Engineer: This site on a bacterial putative pterin-4-alpha-carbinolamine dehydratase combines an exposed strand, a partly hydrophobic helix, and loops bearing histidines and acids. How can one minibinder satisfy such mixed chemistry?

The target sequence is MHDLLNENETKELLNTLSKKWSISDKFLVSNYKFKSFQNAINFINEVGKTCEDMNHHPKWTNTYDMIEIELYTHDKNGLTKKDFALAKRMDEVFKDLS

The starting binder is SSRSEEFREFFRELYREARRNRNNNFTFSGTVGNFTFTFTSTPDGRPSFTQAFTSSGSSREDYREMLREFNEFMSEYFRFFSQ

Predicted complex (target, then binder):
């Protein structure tokens, strides 16, 4: 209950992320295009450290130099601060690799 | 650990099947622990790999082991296809 975001909280947190992020069918979604395959793999590995630390994981699809992301908190049946924290970390890692 | 061997076995089989099915529409899916994987390729050579969790409760060690095997697979796969 305390983790589940209301509509206002969701809009505020969405505004803190890059414009790549949106909400689609209840999921927080984005995609990233990298300069190379290796940069896409580096992104997965670096974000993976945060996933491990948070025990919170995306659904992600890697197609060569592109990565599509879908975030959701299944046990809360909605979006939580964990989803947005991970999305923010992804934006940071992407910026560092750009 | 036995989970690490399960990841290794899954990715090893995926690699073998992906090579066998090169230049074809191909999909390979499986579950190891709480991880669900889907690999897809097409004749135009742009493979995609999806990973998702089917439930909460994965250990940090499991995630670390999964990433190790994933990295090895992706590196070997793209070495093969970048010839």
């Amino acid at each position: 209950m305390h983790d589940l975001l209301n509509e206002n909280e969701t809009k505020e947190l969405l505004n803190t992320l890059s414009k790549k992020w949106s909400i689609s069918d209840k999921f927080l979604v984005s995609n990233y295009k990298f300069k190379s395959f290796q940069n896409a793999i580096n992104f997965i590995n670096e974000v993976g450290k945060t996933c491990e630390d948070m025990n919170h994981h995306p659904k992600w699809t890697n197609t060569y130099d592109m990565i599509e992301i879908e975030l959701y908190t299944h046990d809360k049946n909605g979006l939580t601060k964990k989803d947005f924290a991970l999305a923010k970390r992804m934006d940071e890692v992407f910026k560092d690799l750009s | 650990s036995s989970r690490s061997e399960e990841f290794r076995e899954f990715f090893r089989e995926l690699y073998r099947e992906a090579r066998r099915n090169r230049n074809n529409n191909f999909t390979f899916s499986g579950t190891v622990g709480n991880f669900t994987f889907t690999f897809t390729s097409t004749p135009d050579g742009r493979p995609s790999f999806t990973q998702a969790f089917t439930s909460s409760g994965s250990s940090r060690e499991d995630y670390r082991e999964m990433l190790r095997e994933f990295n090895e697979f992706m590196s070997e796969y793209f070495r093969f296809f970048s010839q």

Analyst: It begins by pairing its third strand with the target's W60 and N62, and laying its second helix along the target from F37 to D53. None of these binders has been made or assayed, so every structure and binding effect is a prediction. Each variant is compared with the reference, the best design so far.

Engineer: What does A to E at position 52 of the binder do?

Analyst: It is computed to be neutral. Glutamate rests against the target's K59 as alanine does, without forming a salt bridge. The reference stands.

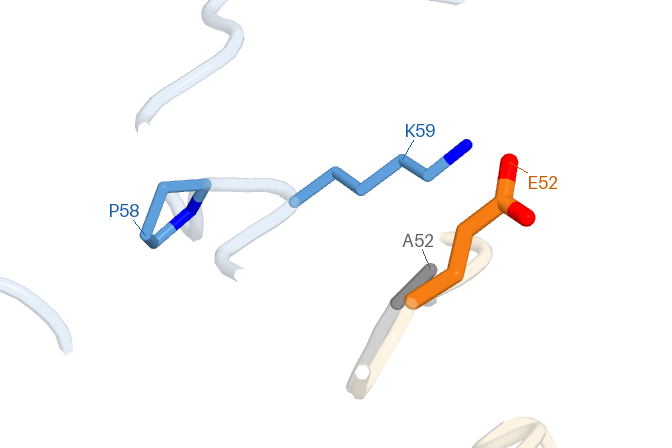
A to E at position 52 near target P58 and K59, with the old side chain gray, the new one orange and target residues blue. These views use one predicted model apiece and draw its polar contacts as dashes; the text follows the consensus of the predictions, so the two can differ.

Engineer: And R to D at position 60, with F to L at position 78?

Analyst: That pair is predicted to destabilize the complex. Aspartate loses arginine's hydrogen bonds to the backbone of target E52 and D53, while leucine keeps target F37 but no longer reaches Y64. Either loss could outweigh a new backbone bond from binder P47 to target Y64.

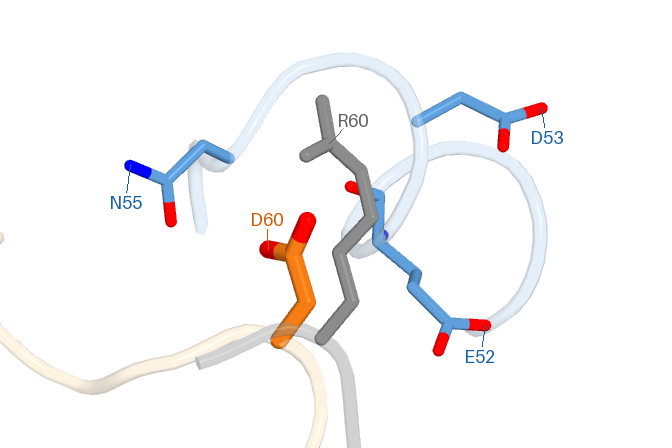
R to D at position 60, beside target E52, D53 and N55.

Engineer: Take F to Y at position 53, R to E at position 60 and Y to R at position 63.

Analyst: The combination is computed to be unfavorable. The new tyrosine still contacts target H57, but glutamate brings negative charge close to target E52. Binder R63 forms a salt bridge with E52 while binder R64 loses its own, and the old ring's packing on target C51 and H57 disappears.

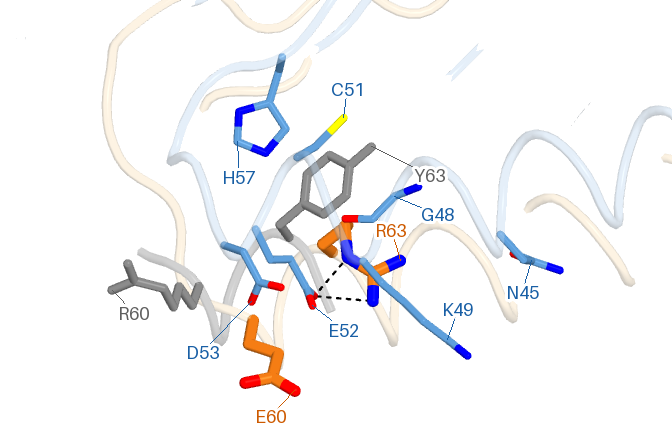
Y to R at position 63 and R to E at position 60, near target G48, C51, E52 and H57.

Engineer: What about L to P at position 67?

Analyst: It is predicted to destabilize the complex severely. Leucine only grazes target I44, N45 and G48, yet with proline the binder cannot be placed reliably. Proline lacks a backbone NH and probably disrupts the second helix.

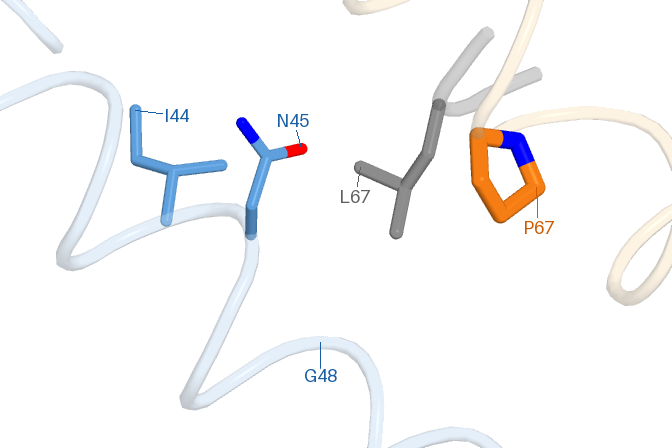
L to P at position 67, overlaid on the earlier pose near target I44, N45 and G48.

Engineer: How about A to V at position 52 and F to Y at position 53?

Analyst: Predicted stability is essentially unchanged. The new side chains keep the same target partners, K59 and H57 respectively, so the starting design remains the reference.

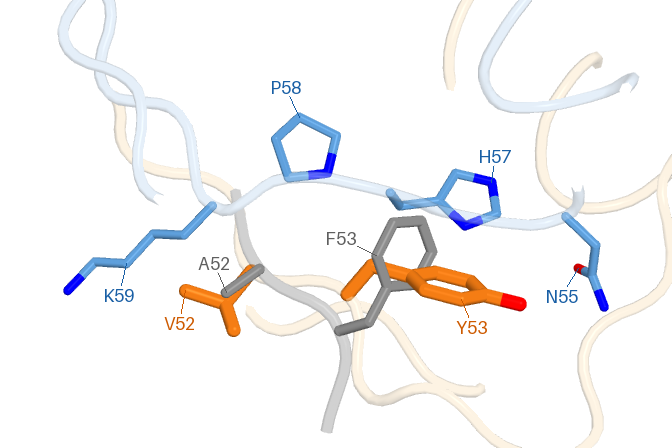
A to V at position 52 and F to Y at position 53, near target H57 and K59.

Engineer: And F to V at position 49, with Q to E at position 51?

Analyst: Together they are computed to be unfavorable. Both keep their backbone pairing, but glutamate trades packing on target W60 for a hydrogen bond, and binder R60 loses its bond to the backbone of target E52. Neither replacement can be singled out.

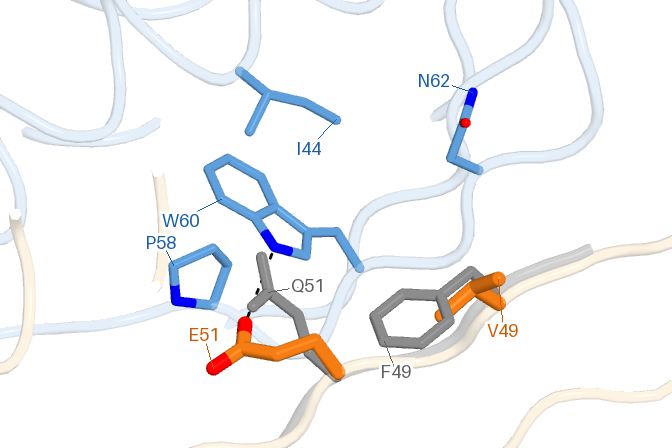
F to V at position 49 and Q to E at position 51, near target W60 and N62.

Engineer: What happens with G to S at position 57?

Analyst: This is predicted to stabilize the complex and becomes the reference. Glycine has no persistent contact and serine only brushes target N55, but its neighbors engage: binder S56 hydrogen-bonds to the backbone of target H74, and binder S58 to target N55 and H57. Replacing flexible glycine may settle the loop against the target.

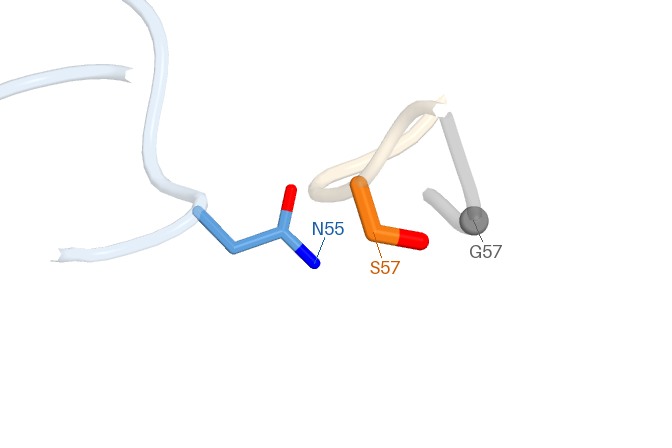
G to S at position 57, beside target N55.

Engineer: What of F to M at position 78?

Analyst: It is computed to be neutral and is not kept. Methionine still spans target F37 and Y64, suggesting that an aromatic ring is optional here. Elsewhere, hydrogen bonds shift in both directions.

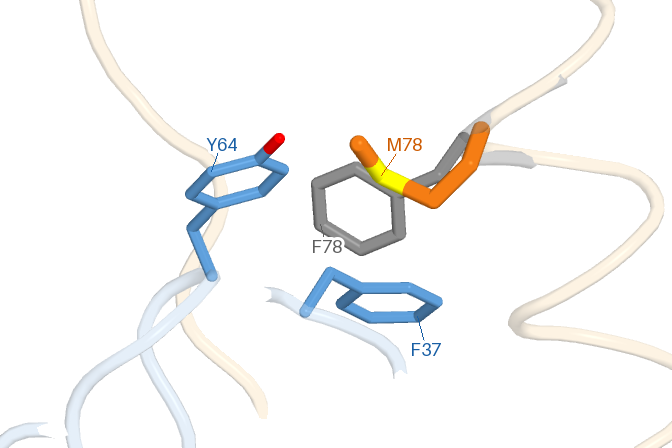
F to M at position 78, with target F37 and Y64.

Engineer: And F to T at position 53?

Analyst: The predicted effect is negligible, so the reference stays. Threonine touches target H57 just as phenylalanine does, and this contact apparently needs little bulk.

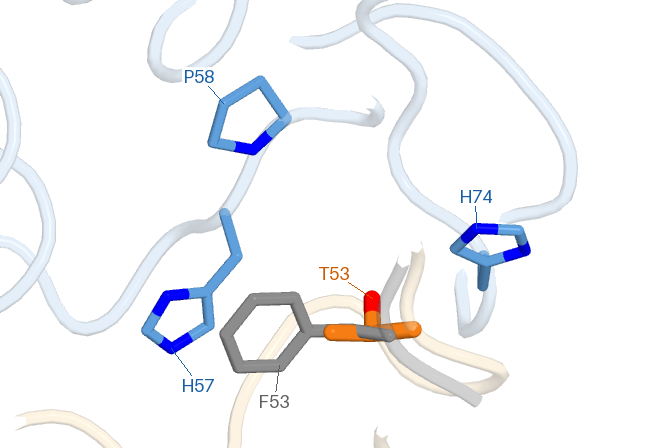
F to T at position 53, near target H57, P58 and H74.

Engineer: How does S to D at position 56 fare?

Analyst: It is computed to be favorable and is carried forward. Serine bonds only to the backbone of target H74. Aspartate packs against target T73, H74 and D75, and hydrogen-bonds to the H74 side chain and the backbones of H74 and D75. Binder F53 also gains a backbone bond to H74. Carboxylates accept hydrogen bonds well, which seemingly outweighs the like charge of D75.

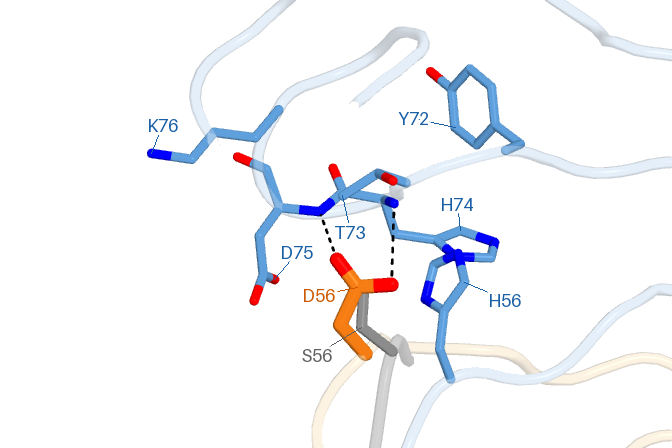
S to D at position 56, beside target T73, H74 and D75.

Engineer: What about F to R at position 49?

Analyst: Arginine is predicted to destabilize the complex strongly. The backbone pairing with target N62 gives way to packing on T61, and neighboring binder residues lose contact with target K59, T63 and Y64. A charged side chain here may pull the paired strands out of alignment.

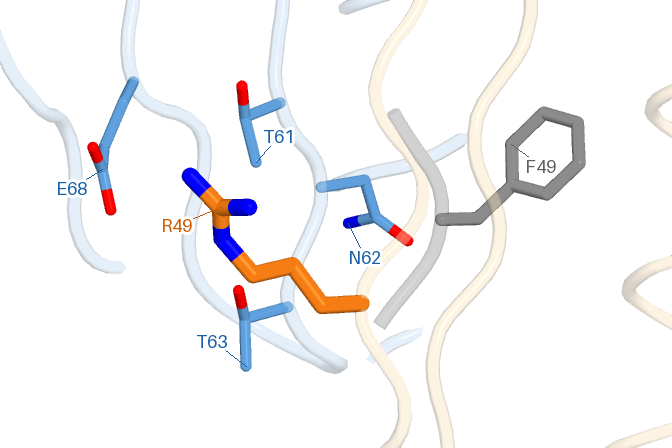
F to R at position 49, with the old binder overlaid on the new pose near target T61, N62 and T63.

Engineer: Consider A to N at position 52, F to K at position 53 and F to V at position 78.

Analyst: This variant is computed to be unfavorable. Asparagine and lysine retain target K59 and H57, but position 53 loses its backbone bond to target H74, and binder D56 stops packing on T73 and H74. Valine, like leucine earlier, falls short of target Y64. The cost could lie at either end of the interface.

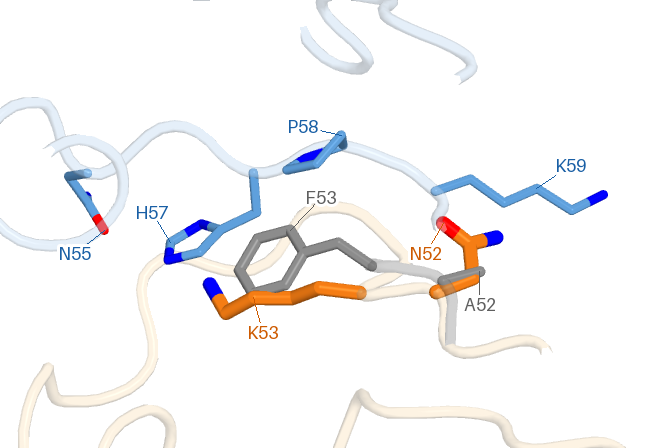
A to N at position 52 and F to K at position 53, near target H57 and K59.

Engineer: And P to A at position 47, F to L at position 49 and F to V at position 53?

Analyst: These are predicted to stabilize the complex, and all three enter the reference. Alanine, like proline, only skims target residues 62 to 64. Leucine preserves the pairing with target N62, and valine keeps target H57 but loses the backbone bond to H74. Binder S48 gains a hydrogen bond to target T63 and binder M74 reaches target N62, while other packing is lost. These mixed changes do not clearly explain the gain.

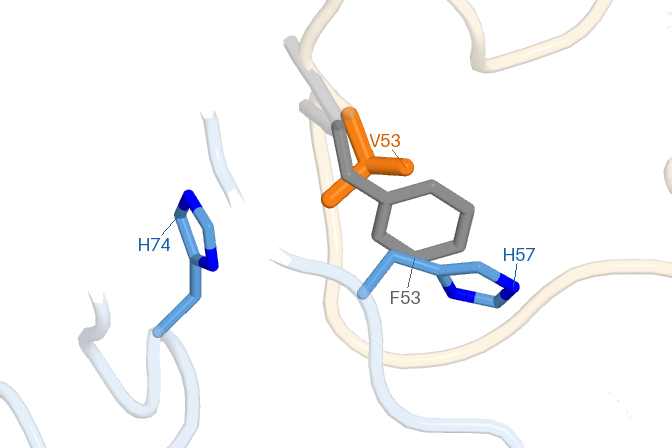
F to V at position 53, with target H57 and H74.

Engineer: What does D to Y at position 56 do?

Analyst: It is computed to be unfavorable. Tyrosine makes no lasting contact, forfeiting aspartate's whole network with target T73, H74 and D75. Binder S58 and R60 also lose hydrogen bonds, so aspartate probably anchors the surrounding loop.

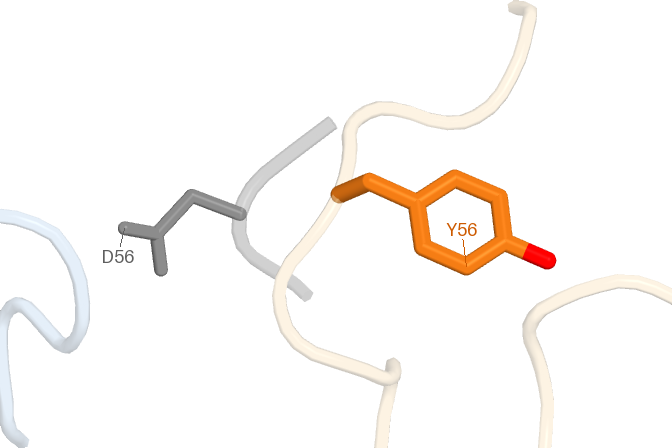
D to Y at position 56, with the old binder overlaid on the new pose and no target residue near enough to draw.

Engineer: How about Y to R at position 15 and F to Y at position 78?

Analyst: The pair is computed to be favorable and gives a new reference. Position 15 has no sustained target contact either way, and Y78 covers target F37 and Y64 as phenylalanine does. Binder D56 and S57 gain hydrogen bonds to target H57 and N55, while some other contacts lapse. Any benefit may be indirect, and cannot be assigned to one replacement.

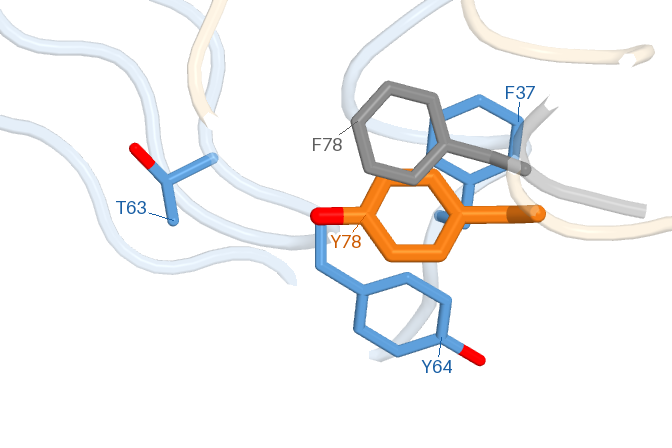
F to Y at position 78, near target F37, T63 and Y64.

Engineer: And S to V at position 58?

Analyst: Predicted stability holds about level, and serine stays. The bond to target N55 comes from the backbone, so it survives, and valine's added packing on target H57 brings no evident benefit.

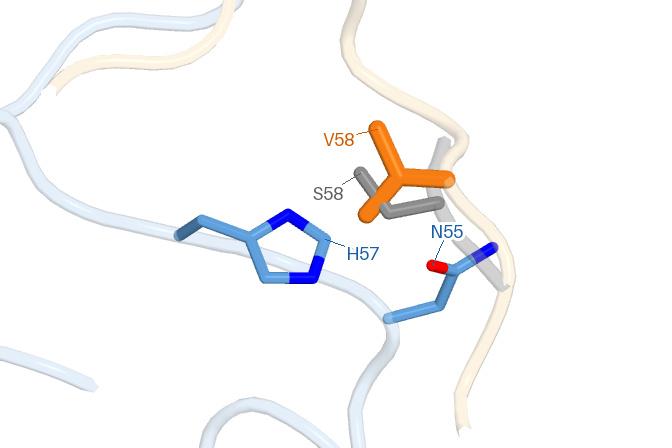
S to V at position 58, beside target N55 and H57.

Engineer: What about S to K at position 55 and R to K at position 60?

Analyst: They are computed to be neutral and are not adopted. Position 55 hardly meets target H74 in either form. Binder K60 gives up arginine's bond to the backbone of target E52 and its salt bridge with D53, so those particular contacts appear dispensable, at least with positive charge retained.

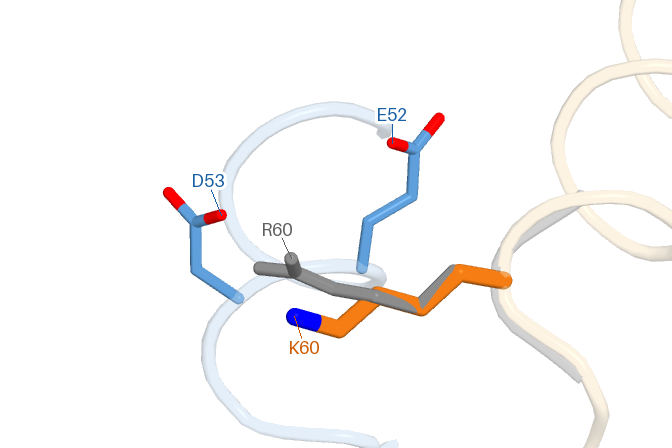
R to K at position 60, near target E52 and D53.

Engineer: Take Q to P at position 51 and D to S at position 56.

Analyst: This is predicted to destabilize the complex sharply. Proline touches target W60 but loses glutamine's hydrogen bonds to it, including the strand pairing, for which it has no NH to offer. Serine drops the network with target T73, H74 and D75, keeping only a backbone bond to N55. Both losses plausibly contribute.

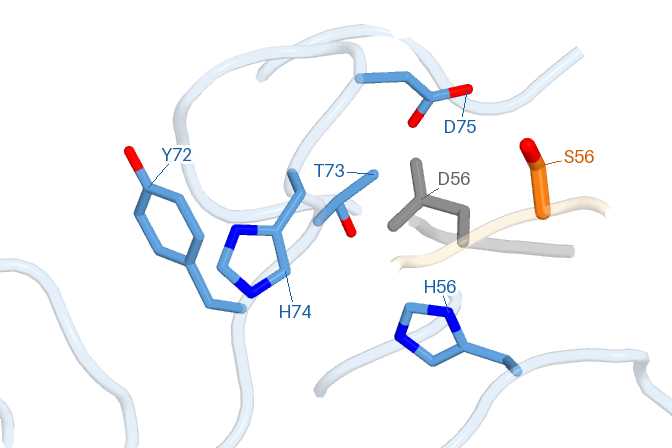
D to S at position 56, near target T73, H74 and D75.

Engineer: And Q to H at position 51, with R to E at position 60?

Analyst: The result is computed to be strongly unfavorable. Histidine keeps the hydrogen bonds to target W60 and adds packing. Glutamate, however, loses the bond to target E52 and the salt bridge with D53, and binder V53, D56 and S57 each lose a hydrogen bond. Repulsion from the target's acids is a plausible cause, though histidine may share responsibility.

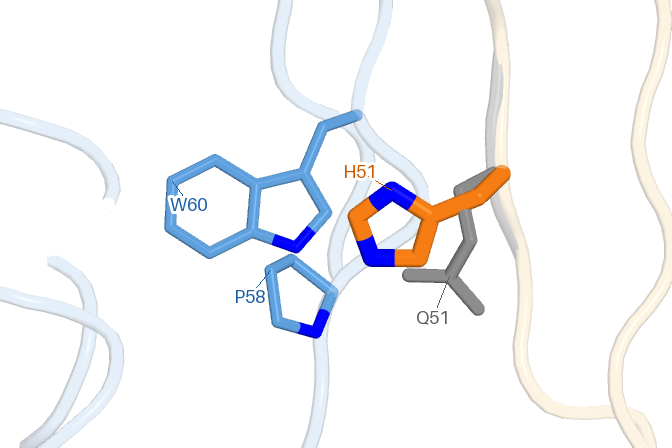
Q to H at position 51, with target P58 and W60.

Engineer: Which design comes out best overall?

Analyst: The reference carrying R15, A47, L49, V53, D56, S57 and Y78. It is computed to be far more favorable than the start, with a confidently predicted interface.

Its sequence is SSRSEEFREFFRELRREARRNRNNNFTFSGTVGNFTFTFTSTPDGRASLTQAVTSDSSSREDYREMLREFNEFMSEYYRFFSQ

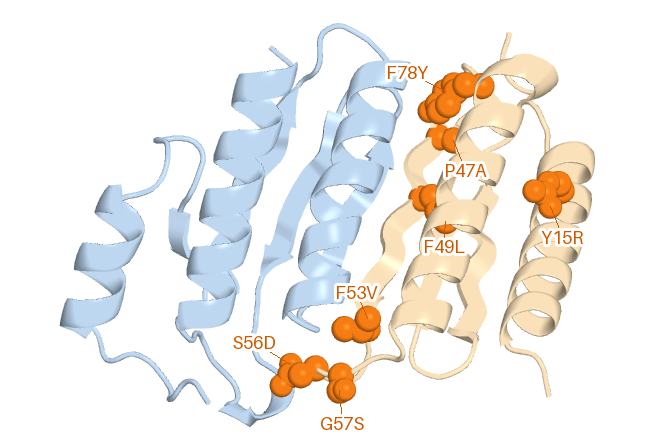
The final complex, with the target pale blue, the binder pale orange and side chains that differ from the start as orange spheres.

Engineer: So what does this target want from a binder?

Analyst: The predictions favor a strand paired through binder positions 49 and 51 with target N62 and W60, carrying leucine or phenylalanine at 49 and glutamine at 51. Positions 52 and 53 are more tolerant. In the loop, they favor aspartate at 56, bonded to target H74 and D75, and serine over glycine at 57.

Along the binder's helix, they favor a positive residue at 60, facing target E52 and D53, and a side chain at 78 that spans target F37 and Y64, such as tyrosine, phenylalanine or methionine. Binder Y63, R64, L67, F70, N71 and M74 supply further contacts.

They disfavor arginine at 49, tyrosine at 56 and proline at 67. Proline at 51, acids at 60, and leucine or valine at 78 also look best avoided, though each appears only alongside other replacements.